# Minibinder mutations against a clostridial endonuclease

The target was an endonuclease from Clostridia.

Target sequence: MNKYFKKDNSYPNEAFIQFSIEKYFNDLGYEIDTLNQVDLIARKNDECWIVEAKGITSSVGLDFNTCLGQLIKSMKNDLSIYSIAVPKHIKYKRQCKLIPDYFRQLIKLHILLIDEKGDVTIIYPYDDISDKFLL

Starting binder: NDDEDDDEFTPGQIILMLEALKKYLKFIKKREKKSGVPSEETERKIKIIKKLAKELKKQAKKNNDPEIIELVEELIKKVDS

The predicted pose of the binder on its target:
Amino acid sequence: MNKYFKKDNSYPNEAFIQFSIEKYFNDLGYEIDTLNQVDLIARKNDECWIVEAKGITSSVGLDFNTCLGQLIKSMKNDLSIYSIAVPKHIKYKRQCKLIPDYFRQLIKLHILLIDEKGDVTIIYPYDDISDKFLL
Amino acid sequence: NDDEDDDEFTPGQIILMLEALKKYLKFIKKREKKSGVPSEETERKIKIIKKLAKELKKQAKKNNDPEIIELVEELIKKVDS
């Protein structure tokens, strides 16, 4: 099982997404924690990010629902920044657009888009989804 | 411009959104109880939760999902109580 991850840690596998968000927050000076049940907790000053990451497998719809469900399960308060981290890919664009604007704004849902170079683009709760998927 | 016909909420997505709305309603009510004073911000957020619940109800009716319709109606009752 683990030995195949070394061969295929390429974009857009979940391992690539995970490494990309770890690097992103670490480079910005956040203290990261990957030992909890969520994929990443990043803390800096009073800011706390709770992040669930997902790559692309055979079914992006199932992957998206799994990621979102794991995030919602982790919600313990309304002070943290809740986020999903997904590939910057057309299938995830369609899934993200299904989330109503009011919902993203209510729960402060941030979406982290990871491209094939590992660069992170943030979709803030008030941002237009489609604008952020343009390269 | 229109590849959204198969982009309707699935029953699973509706349930996930309902779970999040229930959690945020609890967070908001807990904060109001701690302060002891109703606030305009709390009233606004509760109205947003109710609006979203009604929107999810419309989707559940389109999908002919009576069990999900019942779950949404229970959430709306909690908002109004």

All structures and binding changes were computed, not measured experimentally.

## 1. Positions 24 and 27

Lysine in place of the binder's Tyr24 and leucine in place of Phe27 left predicted affinity about the same. The two rings had covered target residues Met75 to Asp78, Leu106 and Ile107. Their replacements reached only Asp78 and Leu106, but a salt bridge from Lys24 to target Asp78 may have offset the lost packing. The starting binder remained the running best.

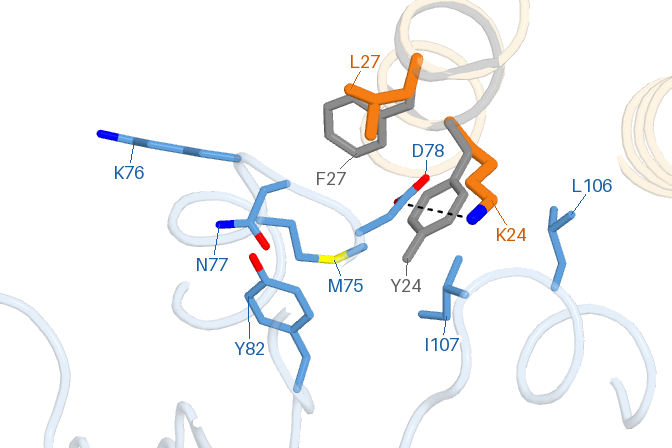
Lys24 and Leu27 near target Met75, Asp78 and Leu106, with old side chains gray, new ones orange and target residues blue. Dashes in these pictures mark polar contacts in a single prediction; the description keeps to bonds found in a majority of the models.

## 2. Position 20

Glutamate in place of Ala20 was predicted to weaken binding greatly and was discarded. Alanine, in the first helix, had nestled against target Ile72 and Phe103. The mutant could not be placed reliably, possibly because this hydrophobic spot cannot accommodate a larger, charged group.

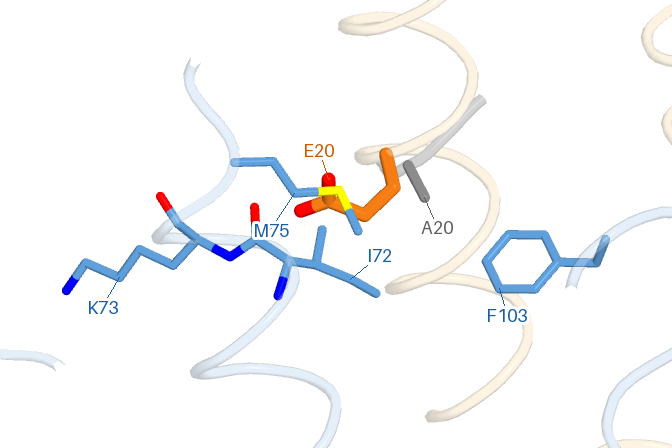
Glu20 overlaid on the earlier pose, near target Ile72 and Phe103.

## 3. Position 56

Phenylalanine in place of Leu56 raised predicted affinity and was carried forward. Leucine, in the second helix, had made no lasting target contact, whereas the ring reached target Pro100, which the binder's Met17 released. Aromatic rings pack well against proline, a plausible source of the gain.

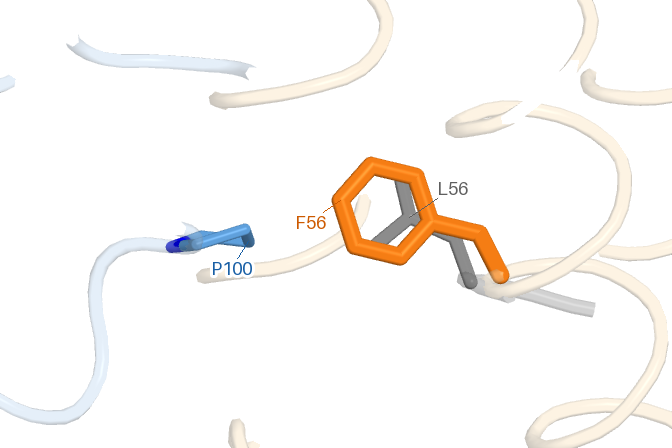
Phenylalanine in place of Leu56, beside target Pro100.

## 4. Positions 20, 48 and 55

A design with glutamine in place of Ala20, leucine in place of Ile48 and asparagine in place of Glu55 scored far below the running best. Ile48 and, marginally, Glu55 had touched target Tyr102, but the mutant had no dependable pose. Crowding at position 20 was the likeliest cause, given the earlier glutamate result, although this design did not isolate it.

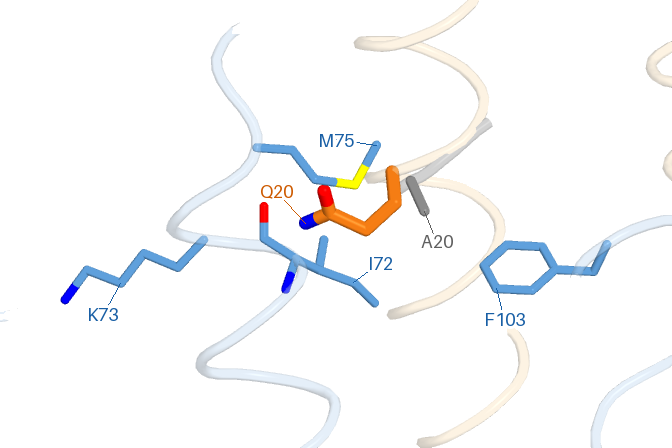
Gln20 overlaid on the earlier pose, near target Ile72 and Phe103.

## 5. Positions 7, 13 and 31

With valine in place of Asp7, glutamate in place of Gln13 and phenylalanine in place of Arg31, predicted affinity fell sharply. Asp7 had only grazed target Leu98, but Gln13 had hydrogen-bonded to target Asn65 and Arg31 had formed a salt bridge with target Asp78. Disrupting these polar contacts may explain why no reliable pose emerged. None of the mutations was kept.

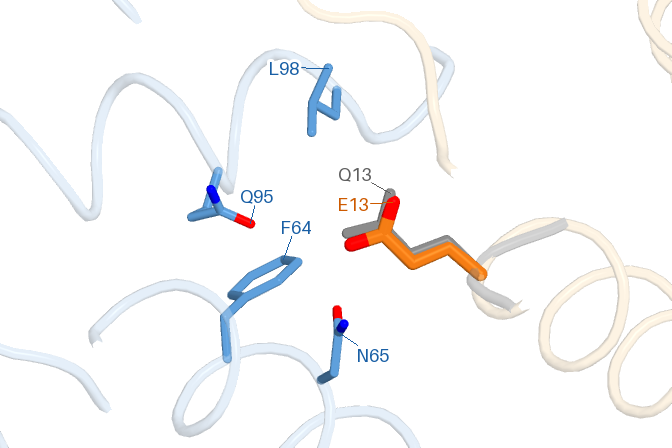
Glu13 overlaid on the earlier pose, near target Asn65 and Gln95.

## 6. Position 12

Glutamate in place of Gly12 was expected to enhance affinity and joined the running best. Glycine had made no stable target contact, while glutamate hydrogen-bonded to target Asn65. Replacing a flexible glycine may also have steadied the first helix.

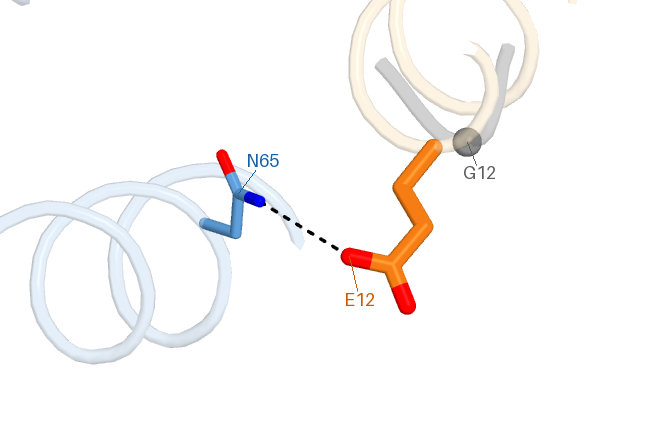
Glutamate in place of Gly12, beside target Asn65.

## 7. Positions 52 and 55

Valine in place of Leu52, with lysine in place of Glu55, was predicted to weaken binding, and the design was dropped. Leucine had touched target Pro100, Tyr102 and Phe103; the shorter valine reached only Tyr102. That tyrosine also lost its hydrogen bond to position 55 and its packing with binder Ile48 and Lys51, suggesting a looser hold by the second helix.

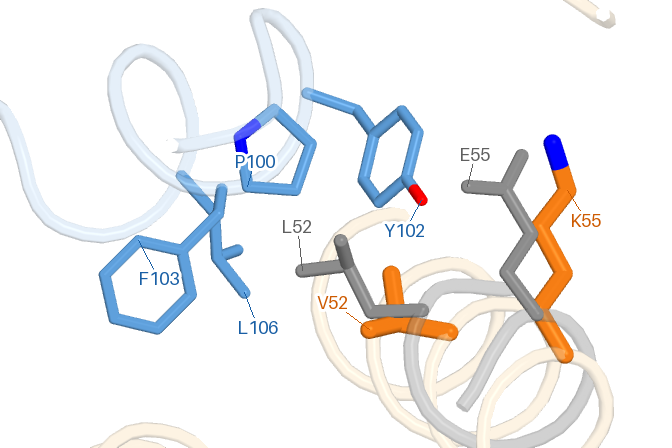
Val52 and Lys55 near target Pro100, Tyr102 and Phe103.

## 8. Positions 9, 16 and 48

Leucine in place of Phe9, isoleucine in place of Leu16 and leucine in place of Ile48 together scored above the running best and were retained. Leu9 preserved the loop's packing against target Leu98 and Pro100. Ile16 added target Leu68 and Ile72 to its contacts, while Leu48 kept target Leu106 but lost Tyr102. Broader hydrophobic coverage at position 16 may have helped, but no mutation was tested alone.

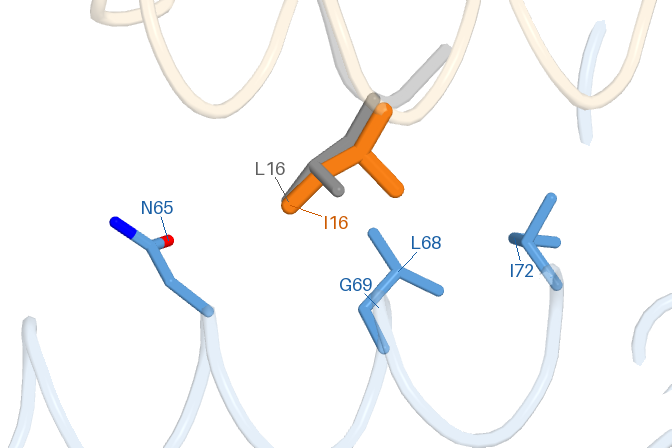
Ile16 among target Asn65, Leu68, Gly69 and Ile72.

## 9. Position 55

Glutamine in place of Glu55 made little difference to predicted affinity and was not adopted. A glancing contact with target Tyr102 gave way to packing against Pro100, so the negative charge appeared dispensable here.

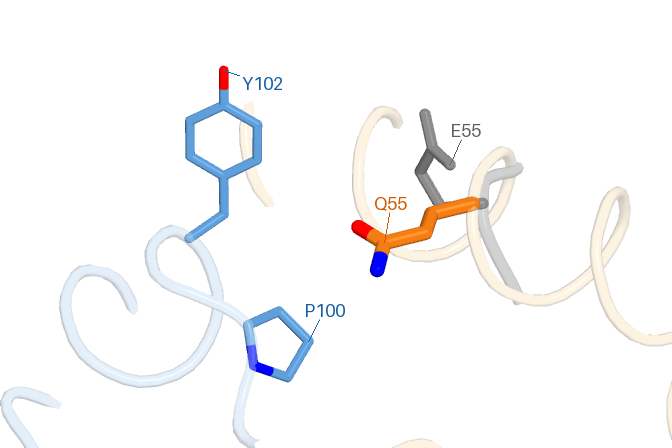
Gln55 near target Pro100 and Tyr102.

## 10. Positions 9, 51 and 55

Asparagine in place of Leu9, methionine in place of Lys51 and aspartate in place of Glu55 were expected to reduce affinity greatly and were rejected. Met51 still lay against target Tyr102, and Asp55 hydrogen-bonded to it. However, Asn9 gave up the packing against target Leu98 and Pro100, the binder shifted, and its Ile16 left target Leu68, Gly69 and Ile72. The polar side chain may have cost the loop a hydrophobic anchor.

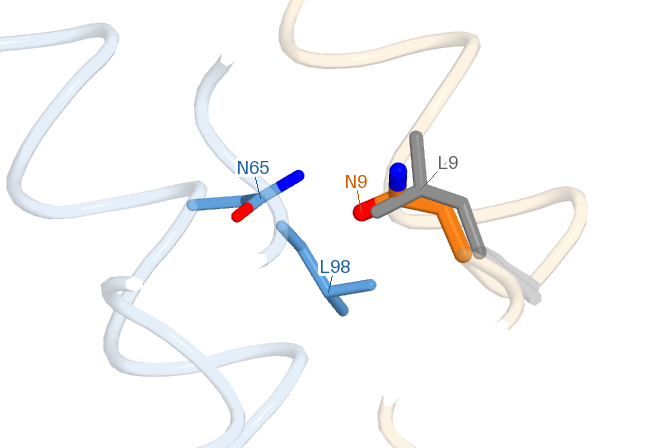
Asn9 near target Asn65 and Leu98, with the old binder overlaid on the new pose.

## 11. Positions 24 and 52

With glutamine in place of Tyr24 and valine in place of Leu52, predicted affinity rose, giving a new running best. Gln24 kept target Leu106 and Ile107 but released Met75 and Asp78, which the binder's Lys23 and Lys45 took up through packing and a salt bridge, respectively. Val52 lost target Pro100 but, unlike in design 7, held Phe103 as well as Tyr102. Removing the bulky ring at position 24 may have let its neighbors settle closer, though the two effects were not separated.

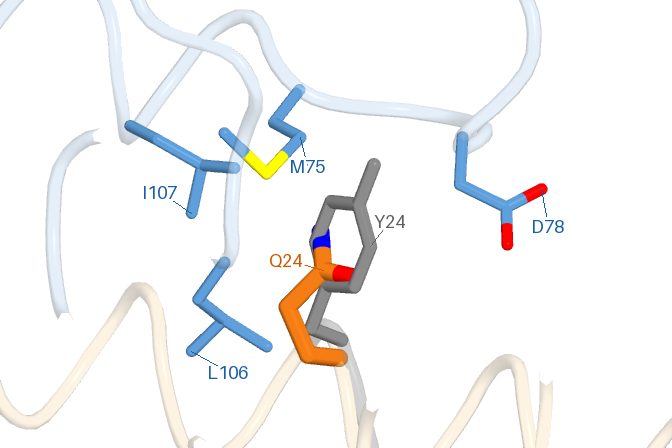
Gln24 near target Met75, Asp78, Leu106 and Ile107.

## 12. Positions 27 and 48

Histidine in place of Phe27 and isoleucine in place of Leu48 scored far below the running best. The smaller, more polar ring lost target Met75 and Lys76, and binder Lys23 also let go of Met75. Ile48 lost target Gln105. Weaker coverage of the target's Met75 loop was a plausible cause, but position 48 may have contributed.

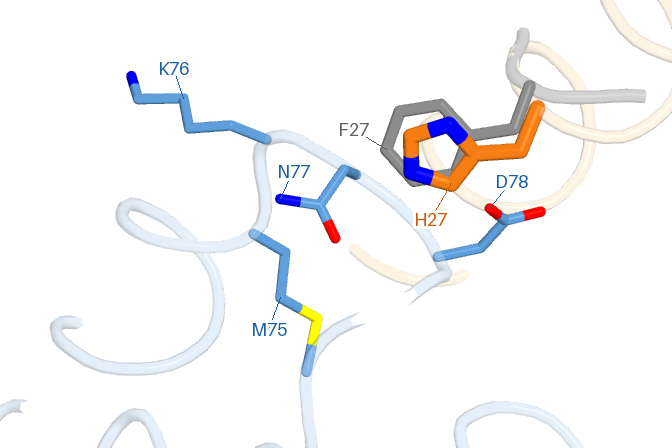
His27 beside the target loop from Met75 to Asp78.

## 13. Positions 8, 23 and 27

Glutamine in place of Glu8, histidine in place of Lys23 and tyrosine in place of Phe27 were predicted to weaken binding and were set aside. Position 8 still only brushed target Leu98. Lysine had hydrogen-bonded to the target backbone at Ile72, Lys73 and Met75, whereas histidine reached only Ile72. A new bond from Tyr27 to the backbone of target Met75 apparently did not compensate.

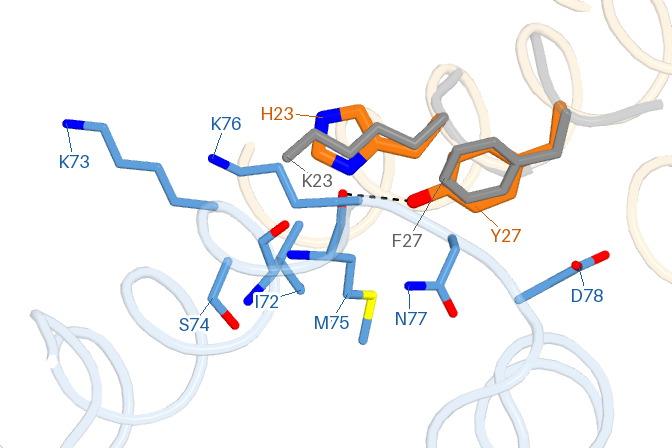
His23 and Tyr27 along target residues Ile72 to Asp78.

## 14. Positions 13, 21 and 23

Threonine in place of both Gln13 and Lys23, with phenylalanine in place of Leu21, lowered predicted affinity, leaving the running best unchanged. Thr13 kept the hydrogen bond to target Asn65 but not the one to Gln95, and Phe21 touched target Phe103 and Leu106 as leucine had. Thr23 lost all of lysine's backbone bonds, probably for lack of reach, which may account for part of the decline.

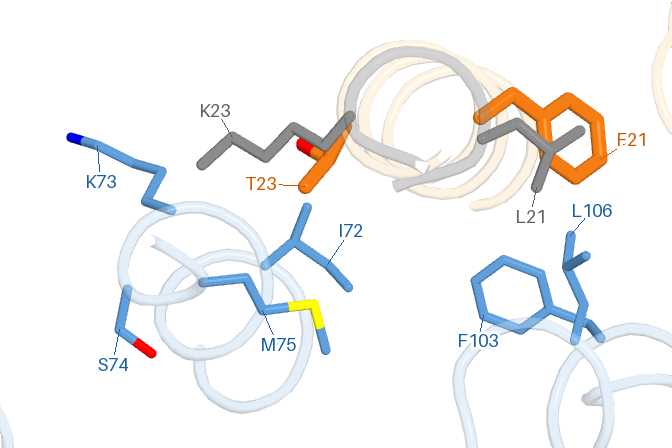
Thr23 and Phe21 near target Ile72, Met75, Phe103 and Leu106.

## 15. Position 1

Serine in place of Asn1 scored about level with the running best and was not kept. Neither residue made lasting target contact from the binder's N-terminus.

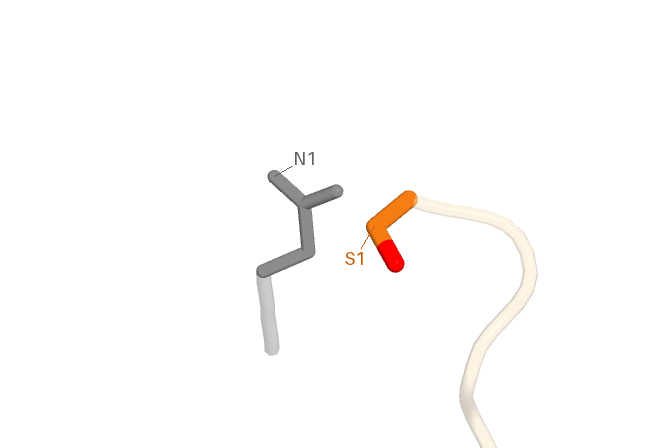
Serine in place of Asn1, with the old binder overlaid on the new pose.

## 16. Positions 16 and 19

Leucine in place of Ile16 and lysine in place of Glu19 left predicted affinity essentially unchanged, and neither was adopted. Leu16 traded target Asn65 and Leu68 for Gly69. Position 19 rested against target Ile72 with either charge, suggesting that its aliphatic stem made the contact.

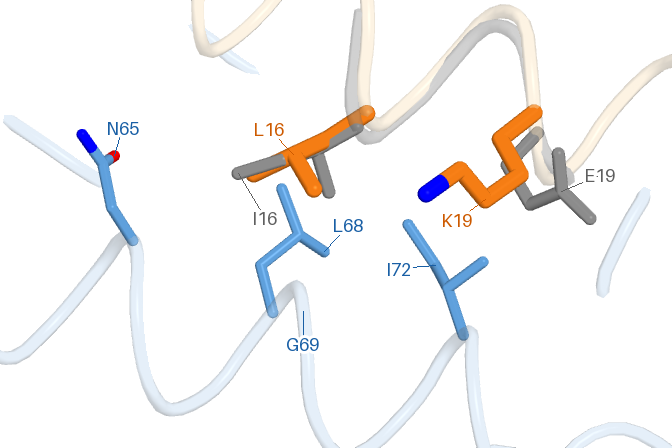
Leu16 and Lys19 near target Asn65, Leu68, Gly69 and Ile72.

## What the predictions favored

Design 11 was the overall best, with predicted affinity far above that of the starting binder. It carried Leu9, Glu12, Ile16, Gln24, Leu48, Val52 and Phe56.

Final sequence: NDDEDDDELTPEQIIIMLEALKKQLKFIKKREKKSGVPSEETERKIKLIKKVAKEFKKQAKKNNDPEIIELVEELIKKVDS

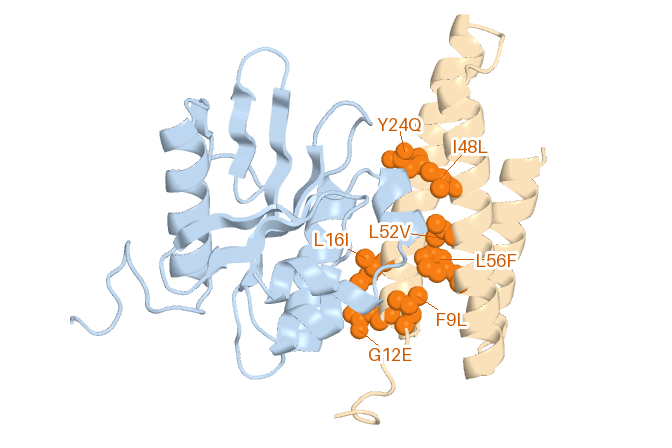
The final complex, with the target pale blue, the binder pale orange and mutated side chains as orange spheres.

The predictions favored a hydrophobic center, with small Ala20 against target Ile72 and Phe103, flanked by binder Met17 and Leu21. Nonpolar side chains at binder positions 9, 16, 48 and 52 extended it over target Leu68, Leu98, Tyr102 and Leu106. Phe56 and Glu12 each raised predicted affinity alone, although Phe56 was not among the final contacts.

Around that center, the favored binder offered Glu12 and Gln13 to target Asn65, a long hydrogen-bond donor at position 23 to the target backbone, Phe27 to the target's Met75 loop, and positive Arg31 and Lys45 to target Asp78. The predictions argued most directly against a larger polar residue at position 20. Combined mutations also counted, less certainly, against a polar residue at 9, glutamate at 13, shorter side chains at 23, histidine at 27 and loss of the charge at 31.